A tyrosine sits midway along a strand near the N-terminus of the target, a YebG family protein from Gammaproteobacteria. That strand, the loop before it and a nearby helix form the site for a 78-residue minibinder. Every structure here is computed, and every binding outcome is inferred from those models rather than measured.

Target sequence: MAVEIKYIVVREGQEKMAFTSKKDADAYDKMLDMAEVLSTWLQQSPPEMDDDKREMLALWMAENKDTLASIIKNGKLPSASNSEAPLTENVSDHPARKKKDAA

Starting binder: SEKYEVLKLPKNKEAKRVVLELMRRKLRENPGITIEELVKDKEFQELMKQFEGDMVEIRVPPEGGNLRKFIEVYEKAQ

Structure prediction before any mutation:
């Protein structure tokens, strides 16, 4: 049979996911890193969450980090799943915003 | 976090010896050869087509995952 490389991501001795692309394995690994950081940070949240629910939320946030970052930077939900609105947040180019940044 | 490069290689003792000999030769010819380059190598691909038996998964981390480490781990497998 044809030989191919499999790239696996392992956490705490457990195989989490396998990929045929190193790029995809690296991206998944970084997403899991992000999820761990978010989970730790969410322990400080005012509402108490079950550990399982906190971890699920953290993972979802990490999987959607670009959307989350856009909301944080722009104060808006992206208008579609494509990148027009968040990447072009300056389309609303209000002079007031630029002048306040000069402060 | 741990990432591994994994190949499925023949478990059969005779097949294993033949594959190891080829891998060692490729390493001598190109000491910097990567596993990605090895699997694209025509001679390696043709050899692997000859084996249909049981396979063993050989796993190595990418930062030490050049062909030399794969040879070391594969040789000791089982």

The binder's first strand pairs with the target's through backbone hydrogen bonds at target K6 and I8, while binder helices cover target V3 and I5. Each trial is compared with the current lead, initially the starting binder. Replacements are always in the binder.

What happens with S to R at position 1?

Prediction: The replacement is expected to reduce affinity. The terminal serine lies against target R11 and hydrogen bonds to target D29, whereas the variant has no reliable placement. A second arginine beside R11 may bring charge repulsion.

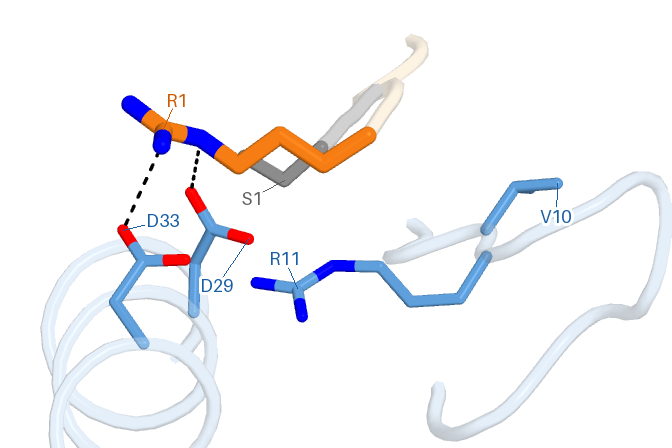
S to R at position 1 near target V10, R11, D29 and D33, with the old side chain gray, the new one orange and target residues blue. Dashes in these pictures mark polar contacts in a single prediction; the text goes by what most predictions agree on, which may be fewer bonds.

What about S to K at position 1, E to V at 2, Y to E at 4 and F to I at 44?

Prediction: Together they are expected to reduce affinity. The binding arrangement becomes uncertain. Binder Y4 normally covers target I8 and V10, and binder F44 meets target V3, so lost nonpolar cover is plausible, though no single replacement can be blamed.

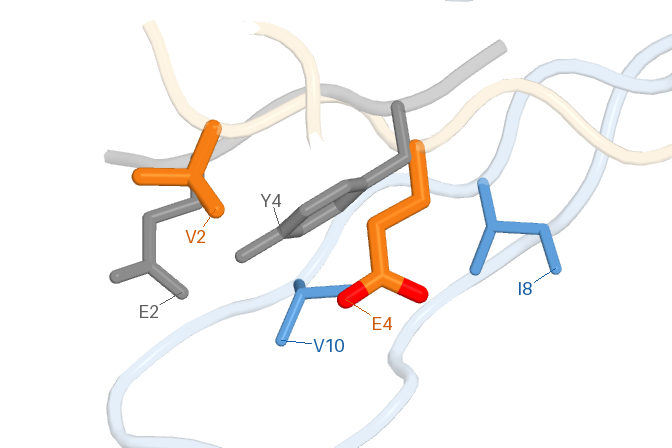
Y to E at position 4 and E to V at 2, with target I8 and V10.

How does the binder fare with S to T at position 1, E to G at 36, M to Q at 48 and E to K at 57?

Prediction: This set is expected to reduce affinity sharply. No dependable complex emerges. Glycine removes a side chain touching target I5 and Y7, glutamine brings polarity to target V3, and lysine puts a like charge where binder E57 forms a salt bridge with target K6. Any of these could contribute.

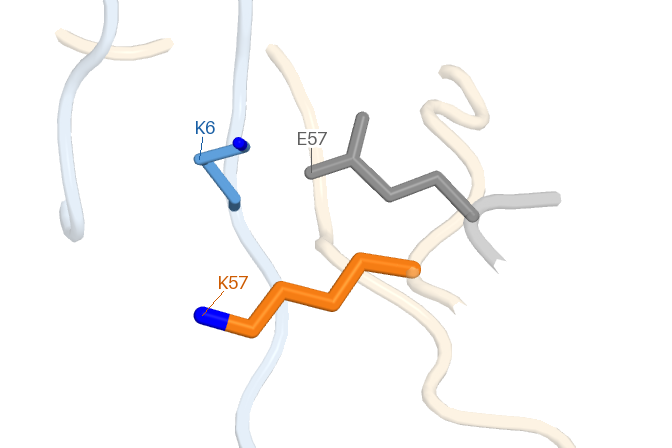
E to K at position 57 near target K6, with the variant overlaid on the earlier design's pose.

Does Y to F at position 4 make a difference?

Prediction: Affinity is expected to stay about the same. Phenylalanine keeps the backbone bond to target I8 and still rests on I8 and V10, suggesting that the hydroxyl is dispensable. The current lead keeps tyrosine.

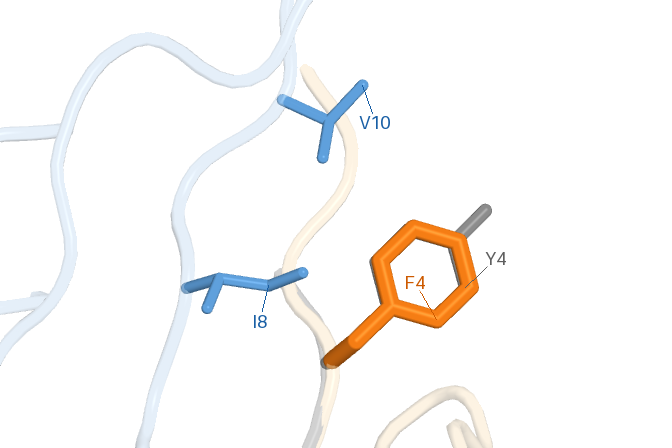
Y to F at position 4, with target I8 and V10.

What follows from R to V at position 59?

Prediction: Valine is expected to reduce affinity. From the binder's second strand, arginine reaches target I8 and forms a salt bridge with target E15. The variant cannot be placed with confidence, perhaps because valine lacks both the reach and the charge.

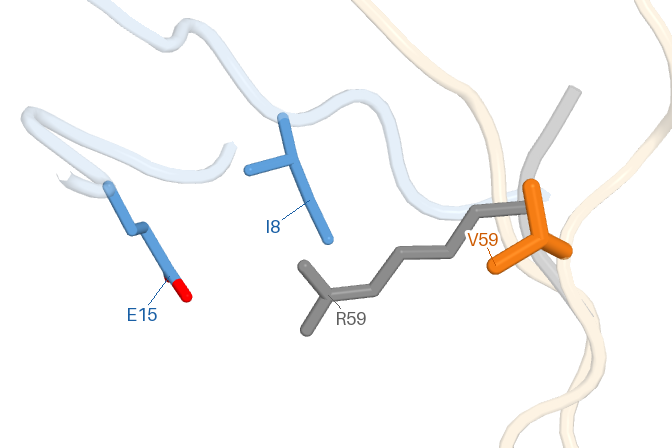
R to V at position 59, with target I8 and E15.

And E to I at position 5?

Prediction: Little change in affinity is expected. Both side chains lean on target Y7 from the binder's first strand. Elsewhere, binder V39 gains contact with target V3 while binder Q45 loses its hydrogen bond there. The replacement is not kept.

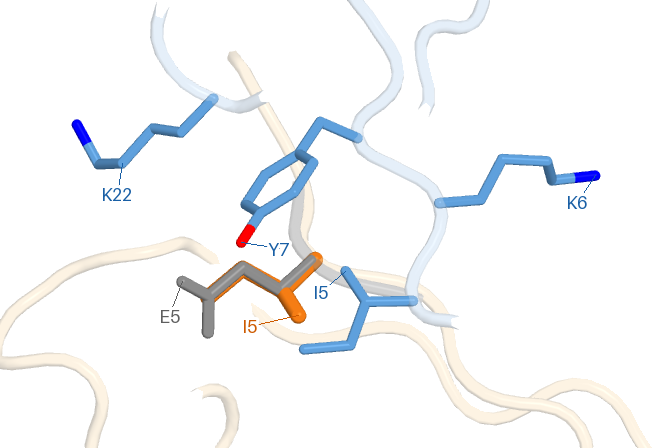
E to I at position 5, with target I5, K6, Y7 and K22.

What comes of Y to P at position 4, E to K at 5, E to D at 36 and R to F at 59?

Prediction: The combination is expected to reduce affinity greatly. The model settles on no clear docking. Proline lacks the amide hydrogen used in strand pairing and could disrupt the link to target I8, but the other replacements also alter residues touching target I5, Y7 and E15.

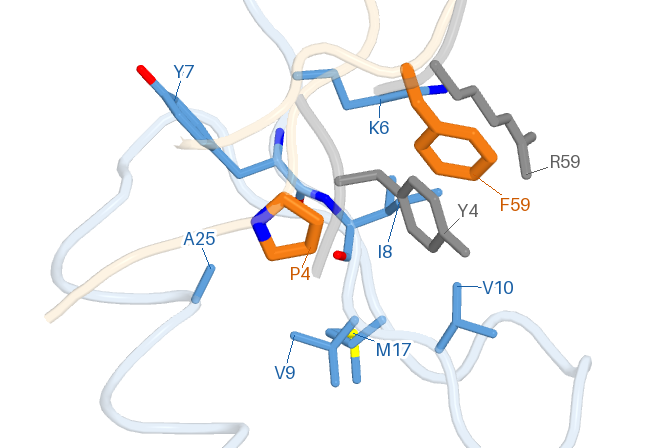
Y to P at position 4 and R to F at 59, overlaid on the earlier pose, with target K6 through V10, M17 and A25.

How about K to W at position 3, Y to V at 4, E to F at 5 and V to Y at 39?

Prediction: These are expected to reduce affinity by a wide margin. Binder K3 can no longer offer salt bridges to target D26 and D29, and a large ring replaces the valine beside target I5. Crowding is possible, but the complex is too uncertain to show a cause.

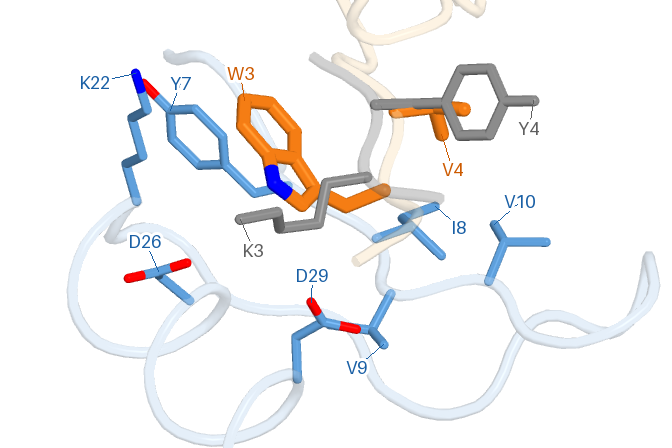
K to W at position 3 and Y to V at 4, with target Y7 through V10, K22, D26 and D29.

What does L to H at position 7 do?

Prediction: This replacement alone is expected to reduce affinity severely. Leucine, on the binder's first strand, nestles against target I5, and with histidine the placement is unreliable. A polar ring probably suits this hydrophobic spot poorly.

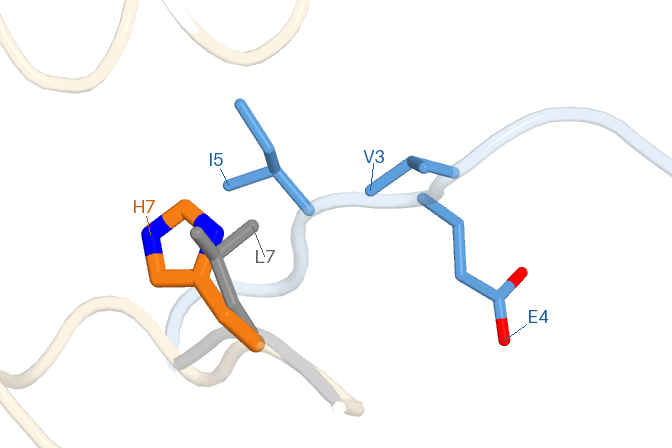
L to H at position 7, with target V3, E4 and I5.

Is there an effect from N to A at position 12?

Prediction: It is expected to leave affinity essentially unchanged. Neither residue in this binder loop makes lasting contact with the target, though binder V39 picks up target V3. The starting binder remains the current lead.

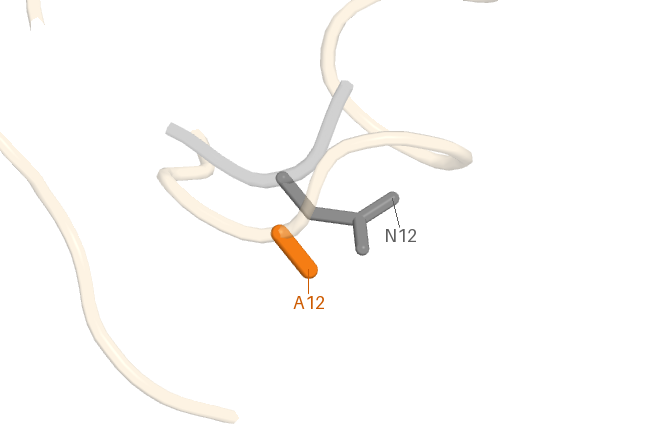
N to A at position 12, with no target residue close enough to draw.

What happens with M to I at position 48?

Prediction: Isoleucine is expected to enhance affinity. From the binder's third helix, methionine touches target V3, while isoleucine meets both A2 and V3. A compact, branched side chain may fit this nonpolar loop more snugly. The variant becomes the current lead.

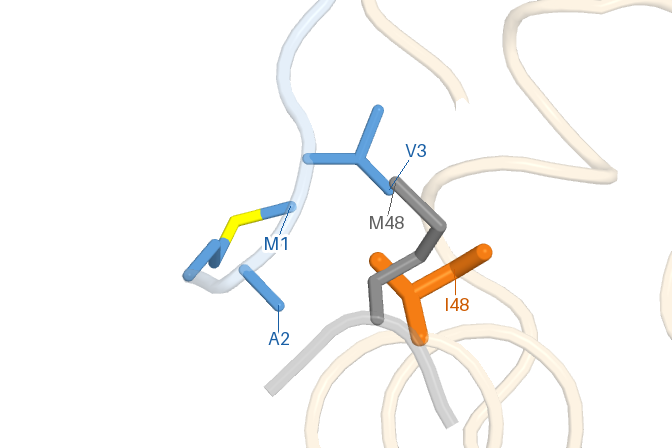
M to I at position 48, with target M1, A2 and V3.

What about Q to R at position 45?

Prediction: Arginine is expected to reduce affinity. In the current lead, this glutamine on the third helix hydrogen bonds to the backbone of target A2 and V3. Arginine only grazes them, so the lost bonding is a likely cause.

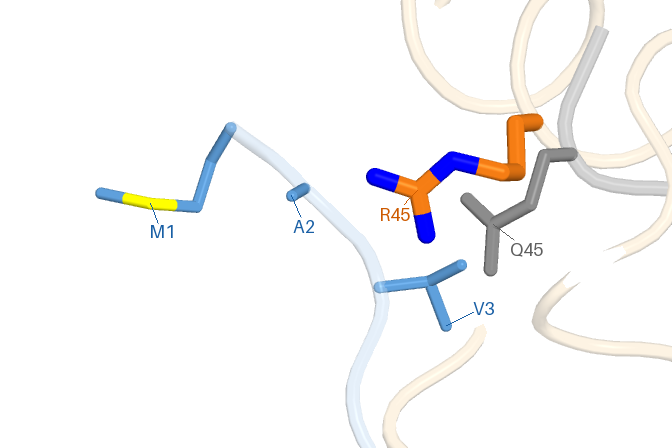
Q to R at position 45, with target M1, A2 and V3.

Does K to Q at position 8 matter?

Prediction: Affinity is expected to hold roughly steady. Either residue on the binder's first strand merely brushes target V3, leaving little to gain or lose. Lysine stays.

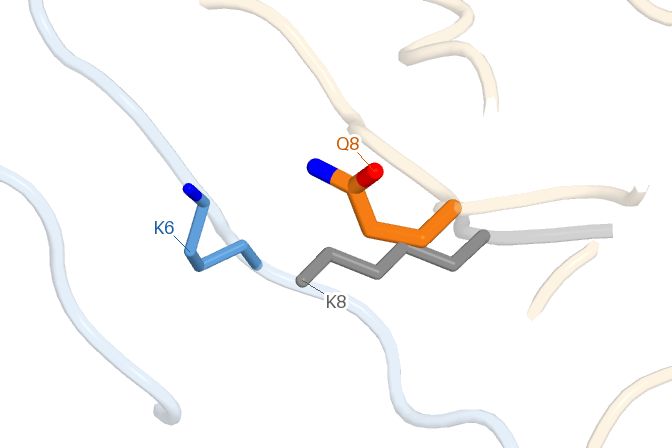
K to Q at position 8, with target K6.

How do K to M at position 3, K to W at 8, F to V at 44 and Q to V at 45 fare together?

Prediction: They are expected to reduce affinity. Methionine trades the salt bridges with target D26 and D29 for contact with target K22 and A25. The other new residues make no sustained contact, and binder E57 loses target K6. A looser hold on target V3 may matter, but the effects cannot be separated.

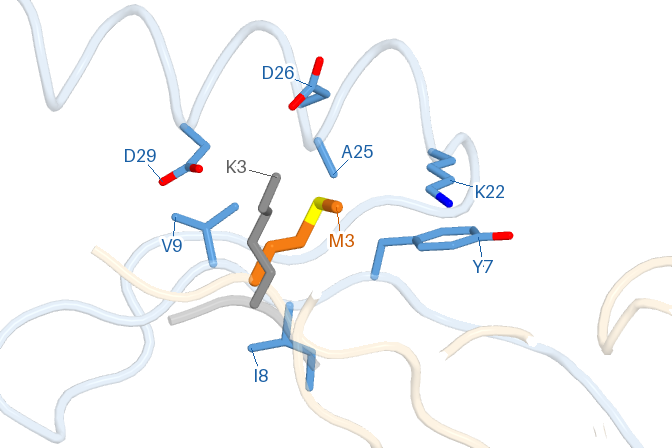
K to M at position 3, with target Y7, I8, V9, K22, A25, D26 and D29.

And Q to E at position 45?

Prediction: Glutamate is expected to reduce affinity. The hydrogen bonds to target A2 and V3 disappear, as does binder L7's contact with V3. Glutamate matches glutamine in size but cannot donate a hydrogen bond. Since arginine can donate yet also fares poorly, the site seems to favor a neutral amide of this length.

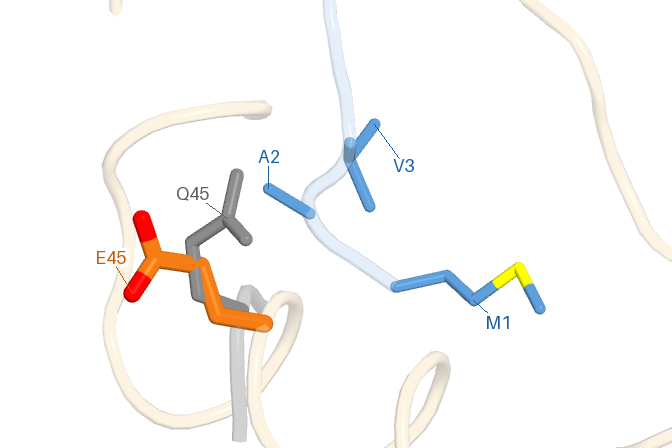
Q to E at position 45, with target M1, A2 and V3.

What follows from K to I at position 3?

Prediction: The replacement is expected to enhance affinity. Lysine forms salt bridges with target D26 and D29, whereas isoleucine tucks against target Y7, A25, D26 and D29. Filling this space between the target's strand and helix apparently outweighs the charge pairing, even though binder Y4 and R59 lose side-chain contact with target I8. This is now the current lead.

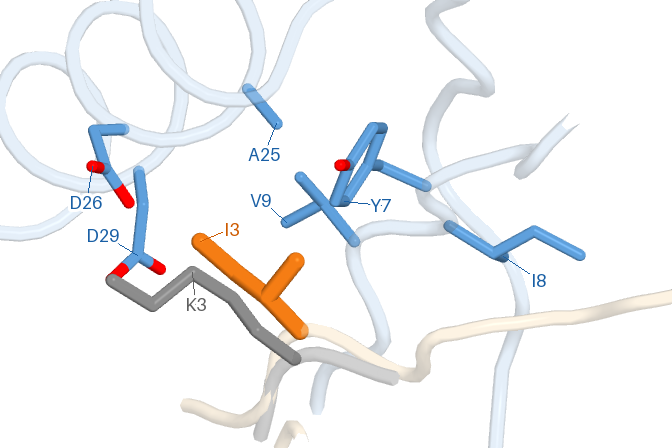
K to I at position 3, with target Y7, I8, V9, A25, D26 and D29.

What comes of E to D at position 2, E to L at 5, V to I at 60 and P to A at 62?

Prediction: As a group they are expected to enhance affinity. Aspartate keeps the backbone bond to target V10, leucine touches target I5 as well as Y7, and alanine brings a binder loop against Y7. Position 60 stays off the interface. Binder Y4 regains target I8, while binder I35 loses target I5. Broader nonpolar cover around Y7 may help, though no replacement earns individual credit. All four pass into the current lead.

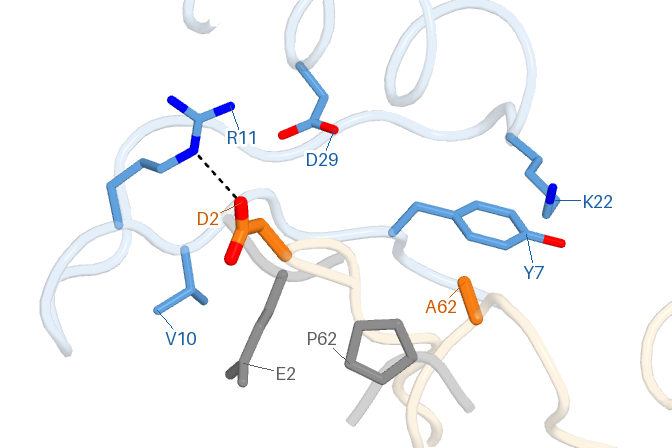
E to D at position 2 and P to A at 62, with target Y7, V10, R11, K22 and D29.

How about V to W at position 6, K to Y at 8, Q to W at 45 and I to W at 48?

Prediction: These replacements are expected to reduce affinity markedly. Binder W6 keeps valine's contacts with target K6 and I8, Y8 makes no lasting contact, and W48 still meets target V3. Binder W45 spreads over target M1, A2 and V3 but loses the hydrogen bond. Elsewhere, binder V39 gains target V3 and binder R59 bridges to target E15, while binder Y4, E36 and E57 lose side-chain contact with target I8, I5 and K6, respectively. The added bulk may distort the fit.

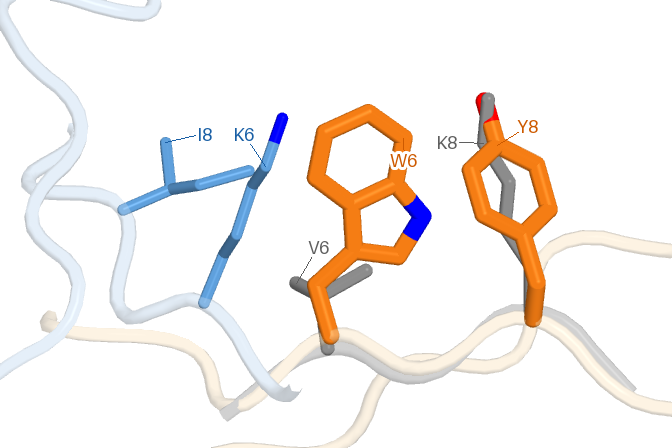
V to W at position 6 and K to Y at 8, with target K6 and I8.

What does I to Y at position 3 do?

Prediction: Tyrosine is expected to reduce affinity. It keeps target A25, D26 and D29, reaches V9 and hydrogen bonds to D26, but leaves target Y7. Binder D2 and R59 also gain polar links to target D29 and E15. The contacts do not clearly explain the decline, although losing Y7 may contribute.

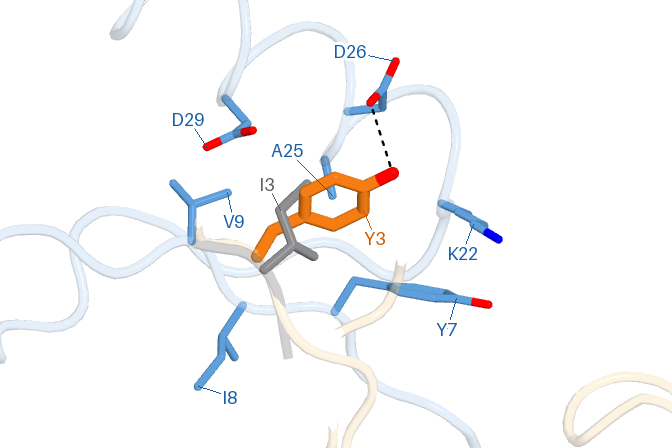
I to Y at position 3, with target Y7, I8, V9, K22, A25, D26 and D29.

The best design overall carries E to D at position 2, K to I at 3, E to L at 5, M to I at 48, V to I at 60 and P to A at 62. It is expected to enhance affinity greatly over the starting binder, and its interface is modelled with confidence.

Final binder: SDIYLVLKLPKNKEAKRVVLELMRRKLRENPGITIEELVKDKEFQELIKQFEGDMVEIRIPAEGGNLRKFIEVYEKAQ

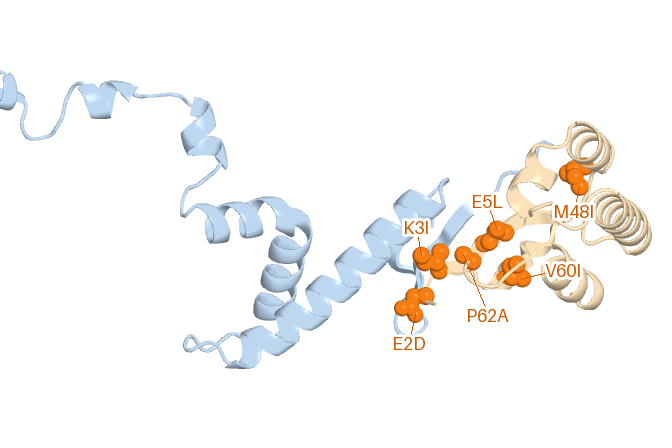
The final complex, with the target pale blue, the binder pale orange and side chains that differ from the start as orange spheres.

What does this target want from a binder?

The predictions favor a paired strand, with binder positions 2, 4 and 6 bonded to the backbone of target V10, I8 and K6. Along it, they favor isoleucine at 3 between target Y7 and the helix, tyrosine or phenylalanine at 4, and leucine at 7 against target I5. At the target's N-terminal loop, they favor isoleucine at binder 48 and glutamine at 45. Binder L5, V6, E36, V39, F44, E57 and A62 complete the interface, though the evidence for each comes from combined replacements.

The predictions disfavor arginine at binder position 1, tyrosine at 3, histidine at 7, arginine or glutamate at 45, valine at 59 and several bulky rings introduced at once. Overall, they favor compact nonpolar side chains around target V3, I5 and Y7, supported by well-placed hydrogen bonds.